Tuning a minibinder against a bacterial cupin protein

The target is a bacterial cupin domain-containing protein. Its site centres on a strand in which isoleucines alternate with polar and charged residues, with a short helix nearby.

Target sequence: MEDIIHASTIRIERIISKGHSSPDIGWYDQDENEWVMIVDGKATLEFEDGSKRELSTGDYINIPAHLKHKVLWTDPNQITIWLAIFYRY

Starting binder, 89 residues: DDDDDDFEITMEPDIDGDEVKVKLEIRLPKKRNKRAKRRLKRELKRLLRREVLELIEDFENGNIPDEQFIQALEGLSIIYAIGQFLINQ

This is the structural model for those sequences.
């Protein structure tokens, strides 16, 4: 959080989805650093190197700028609520 | 006038298919004194009021299902609270 409050530009997204996944081709690759938390629900992120991160309620991850990632899966049986904060200096 | 007092805030609900997003972007002023904070808070409140009124109009026109309307209102409320917190830092 400390890095976020010192940023010059902050973008906050609250996202509600159910069973959403990223397209099979293509990756998120953004100029911003990203802090993202699952407020409620369950999802799996995939990174370009093939590694995966499973996240559930209360879990968070910091994704540095230009680290390619996608949403591999969100739980189709419940709503998943994301809180994402994108920031740059 | 000095660019040090310049800021930008945008606030936007975005209902797209199965997803409900609420976005807030703030480009903070270089000077974060009491005057700057008051101006930021006033603009944030103005944006919230505008977006809530537009969302209500879209709902009354039949453009938004009940559940997504509620989710967007919840998102606007939460995003507003986070914006207030960030401005006060």

The binder's second strand and the following loop form backbone hydrogen bonds with target Ser8, Ile10, Ile12, Arg14 and Ile16, while its second helix rests against the target's side chains. All structures and binding effects here are computed, and only experiments could confirm them.

The first variant, K21Y+I78H, replaces binder Lys21, a strand residue lying against target Ile15, and Ile78, a helix residue against target Arg14. It is expected to be a weaker binder than the start. No reliable bound structure emerges, so the cost could lie in losing either the lysine's charge or the isoleucine's nonpolar surface.

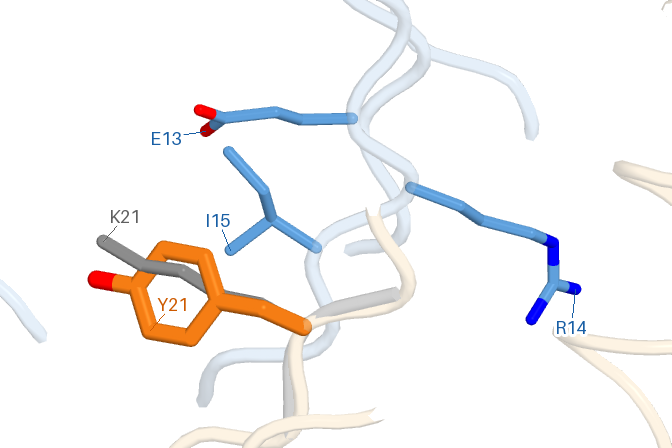
K21Y near target Glu13, Arg14 and Ile15, with the old side chain gray, the new one orange and target residues blue. Only one of the repeated predictions is pictured each time, with dashes for its possible hydrogen bonds; the discussion ignores those that don't recur across predictions.

In E25A+Q71I, the binder gives up Glu25, which touches target Thr9 and Arg11 from the strand, and Gln71, which meets target Ile16 from the helix. The calculation disfavors the pair and leaves the binder's placement uncertain. Removing a negative charge beside Arg11 may contribute.

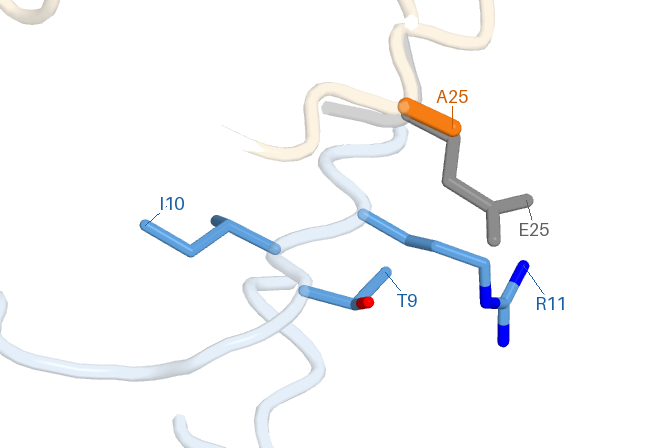
E25A with target Thr9, Ile10 and Arg11.

R27Q changes a binder strand arginine that only grazes target Ser8 and Thr9. Predicted binding is essentially unchanged. Glutamine makes the same faint contact, suggesting that the charge matters little here.

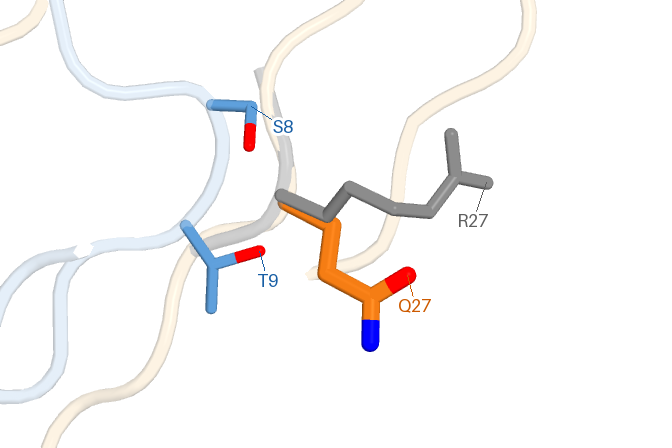
R27Q beside target Ser8 and Thr9.

I82V shortens a binder helix residue nestled against target Ile12 and Leu83. The calculation is indifferent, so the starting design stays. Valine keeps Ile12 but no longer reaches Leu83, a contact that appears dispensable.

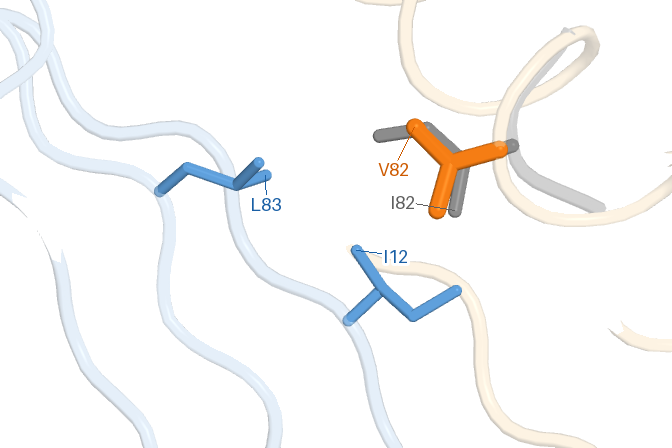
I82V with target Ile12 and Leu83.

G75S adds a side chain to the binder's helix where glycine scarcely meets target Arg14. This is expected to help, and the variant becomes the best design so far. Ser75 lies against Arg14 and hydrogen bonds to it, although binder Leu24 loses its packing with target Ile12. The new bond probably explains the gain, and replacing flexible glycine may also steady the helix.

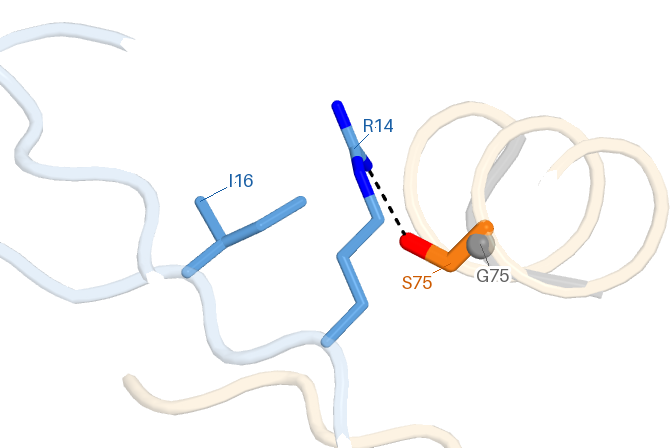
G75S near target Arg14 and Ile16.

R32I+S75V replaces that serine, the partner of target Arg14, along with binder loop residue Arg32, which hydrogen bonds to the backbone of target Ile5 and Ala7. The result is expected to be a much weaker binder, with no dependable pose. Neither new side chain can form hydrogen bonds, a plausible cause, though their shares cannot be separated.

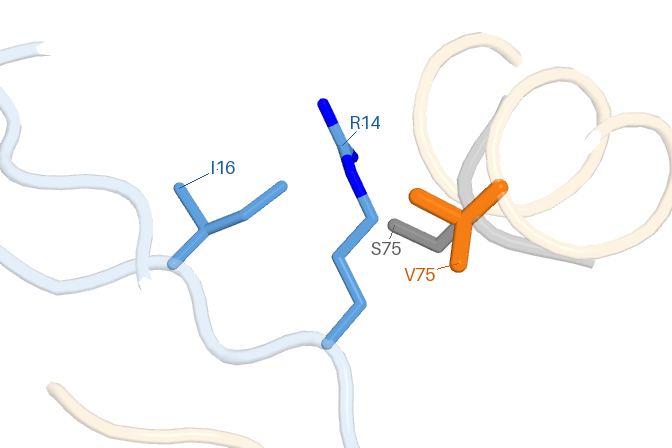
S75V laid onto the earlier design's pose, with target Arg14 and Ile16.

K23R+R27L alters the binder's strand at Lys23, which contacts target Arg11 and Glu13, and at Arg27, which brushes target Ser8 and Thr9. The calculation favors this variant, and both substitutions are carried forward. Arg23 forms a salt bridge with Glu13 despite the like charge of Arg11 nearby, Leu27 settles against Thr9, and binder Leu28 gains contact with target Ile10. Charge pairing, added packing or both could be responsible.

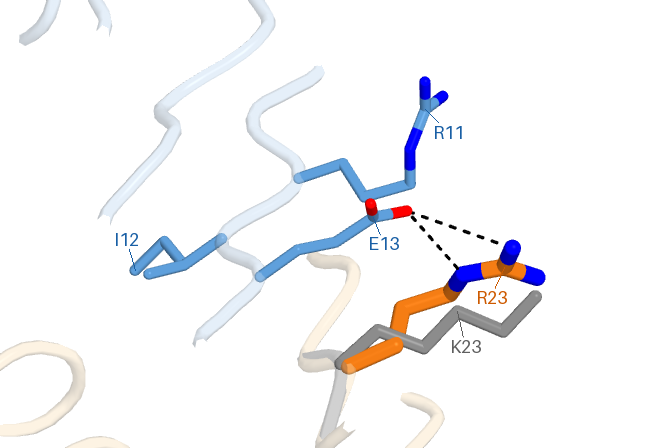
K23R with target Arg11, Ile12 and Glu13.

L24K+I82L changes two binder residues that press on target Ile12: Leu24, which also pairs with its backbone, and Ile82, which also reaches target Leu83. This is expected to hurt greatly, and the complex cannot be modelled with confidence. A lysine charge among nonpolar side chains is the likelier culprit.

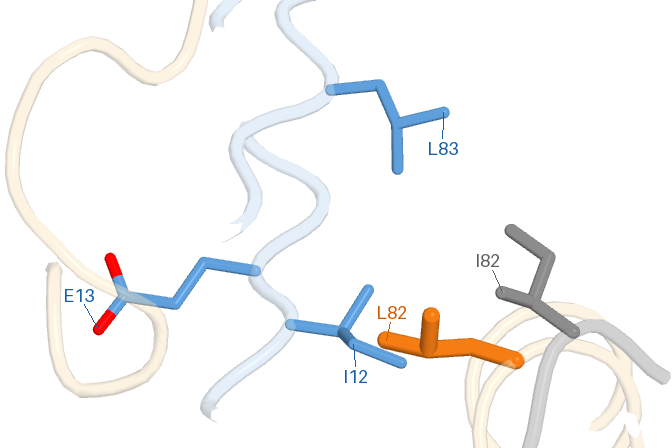
I82L laid onto the earlier design's pose, with target Ile12, Glu13 and Leu83.

V22Q+R23N puts amides in place of binder Val22, whose backbone bonds to target Arg14, and Arg23, which pairs with target Glu13. It is strongly disfavored by the calculation. The binder adopts a different pose in which neither new residue keeps a steady hold on the target. Losing a good strand former together with a salt bridge may undo the strand pairing.

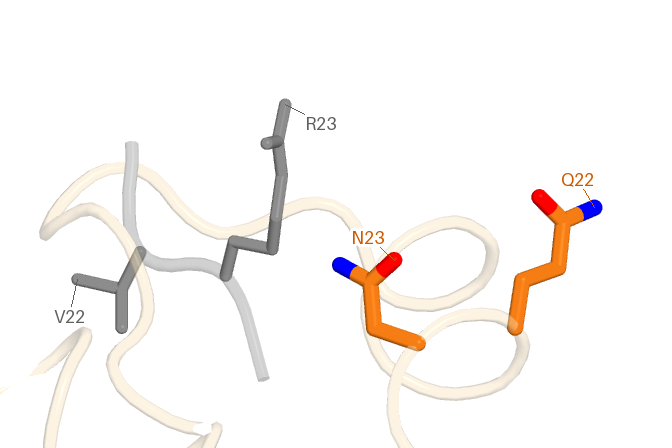
V22Q+R23N, with the earlier binder laid onto the variant's pose.

I79V+I82L reshapes the binder's helix at Ile79, which touches target Ile12, Glu13 and Arg14, and at Ile82, beside target Ile12 and Leu83. Expected binding stays about level, and the pair is not kept. Val79 retains only Ile12, while Leu82 adds target Ile85. Salt bridges also appear from binder Lys21 to target Glu13 and from binder Glu25 to target Arg11, so gains and losses may cancel. The tolerance of Leu82 here points further to L24K as the earlier problem.

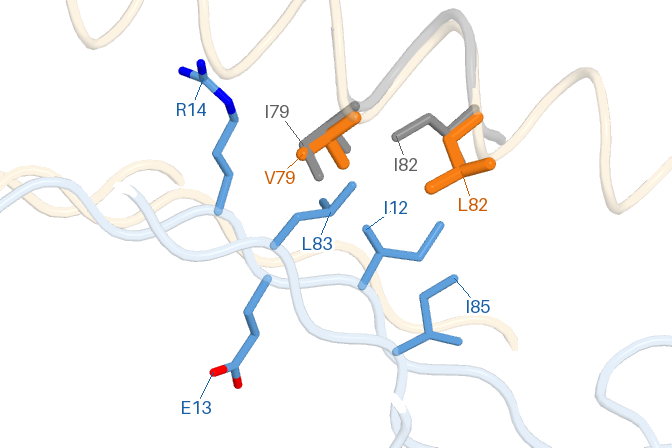
I79V+I82L with target Ile12, Glu13, Arg14, Leu83 and Ile85.

I26L moves a side-chain branch on the binder strand residue whose backbone bonds to target Ile10. A weaker binder is expected. That backbone pairing survives, but binder Leu27, Leu28 and Ile79 lose their packing with target Thr9, Ile10 and Glu13, respectively. Isoleucine, branched close to the backbone, probably holds this stretch in better shape.

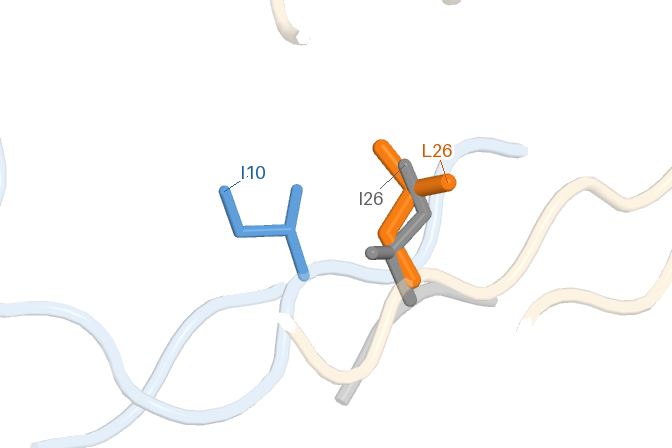
I26L beside target Ile10.

E67N+S75Q changes binder helix residues Glu67, in marginal contact with target Ile79, and Ser75, hydrogen bonded to target Arg14. The calculation heavily disfavors it and gives no trustworthy pose. Glutamine can form hydrogen bonds, so its size may be the trouble, though E67N could also contribute.

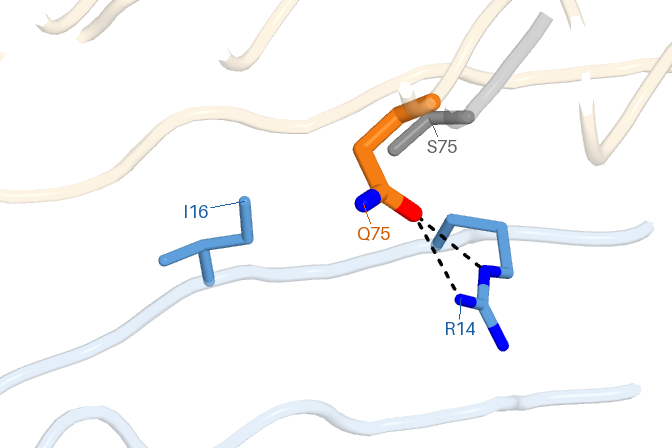
S75Q near target Arg14 and Ile16.

V22L+E25K replaces binder strand residues Val22, paired with the backbone of target Arg14, and Glu25, resting on target Arg11. It is expected to hurt badly. The bound arrangement is uncertain, but lysine could repel Arg11, and leucine generally suits strands less well than valine.

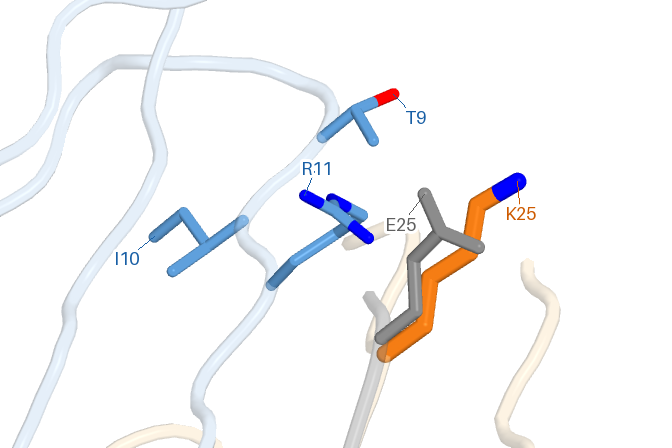
E25K with target Thr9, Ile10 and Arg11.

V20W+R23Y brings aromatic rings to binder Val20, backbone partner of target Ile16, and Arg23, which contacts target Arg11 and Glu13. Far weaker binding is predicted, without a credible pose. Tryptophan may crowd the interface, and tyrosine cannot preserve the salt bridge.

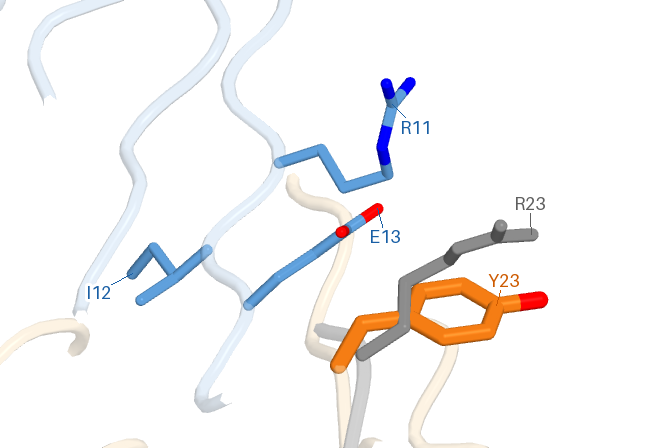
R23Y with target Arg11, Ile12 and Glu13.

I56T+I79V changes Ile56 in the binder's first helix, which has no lasting target contact, and binder Ile79, against target Ile12, Glu13 and Arg14. The variant is favored and becomes the best design so far. Thr56 likewise makes no steady contact, Val79 touches only Ile12, and binder Leu86 loses Ile12. The Lys21 and Glu25 salt bridges seen with I79V+I82L return. Since that variant brought no gain, the contacts do not fully explain this one.

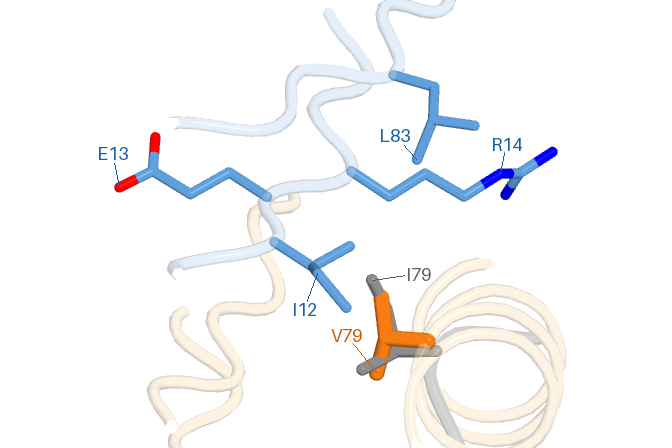
I79V with target Ile12, Glu13, Arg14 and Leu83.

K21R+I70D replaces binder Lys21, now bridging to target Glu13 and touching Ile15, and binder Ile70, a second-helix residue without steady target contact. The pair is expected to help and is kept. Arg21 maintains the salt bridge and the Ile15 contact, while Asp70 finds no regular partner on the target. Arginine's broad charged group may suit Glu13 better, but the contacts leave the cause open.

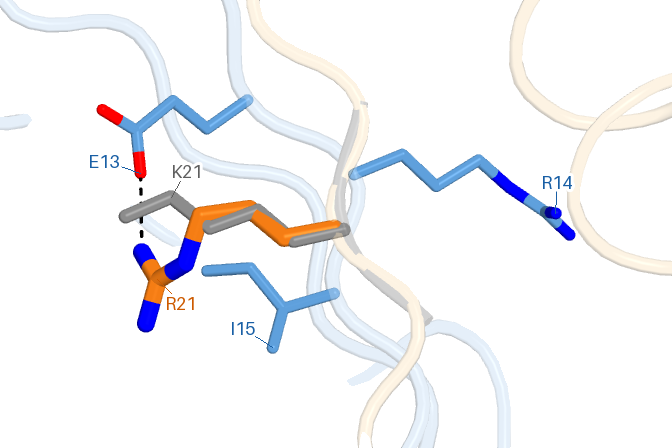
K21R near target Glu13, Arg14 and Ile15.

The best design overall carries K21R+K23R+R27L+I56T+I70D+G75S+I79V. It has a confidently modelled interface and is expected to be a much stronger binder than the start.

Final sequence: DDDDDDFEITMEPDIDGDEVRVRLEILLPKKRNKRAKRRLKRELKRLLRREVLELTEDFENGNIPDEQFDQALESLSIVYAIGQFLINQ

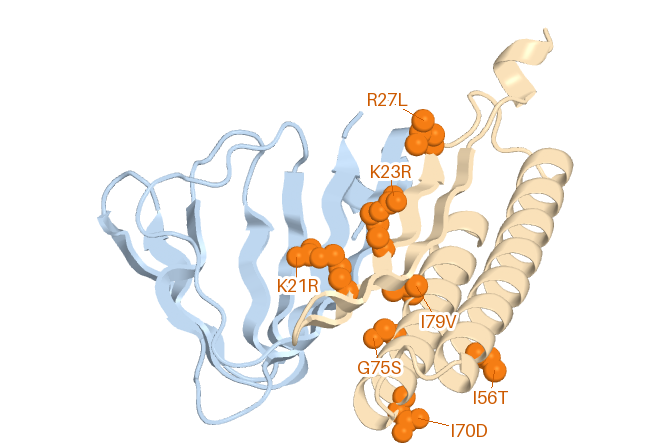
The final complex, with the target pale blue, the binder pale orange and side chains that differ from the start as orange spheres.

For this target, the predictions favor a binder that pairs with the target's backbone through positions 20, 22, 24, 26 and 28. These carry valine, leucine or isoleucine, with isoleucine preferred over leucine at 26. Between them, the favored design has arginines at 21 and 23 near target Glu13, glutamate at 25 beside target Arg11, and leucine at 27 on target Thr9. Binder Arg32 adds a hydrogen bond to the target's backbone.

On the helix, the predictions favor a small hydrogen-bonding serine at 75 for target Arg14, and aliphatic side chains at 79, 82 and 86 around target Ile12, with some latitude at 79 and 82. They argue against a charge at 24, a positive charge at 25, larger side chains at 20, 22 or 75, and loss of the positive charges at 21, 23 or 32, although each of these cautions rests on paired substitutions.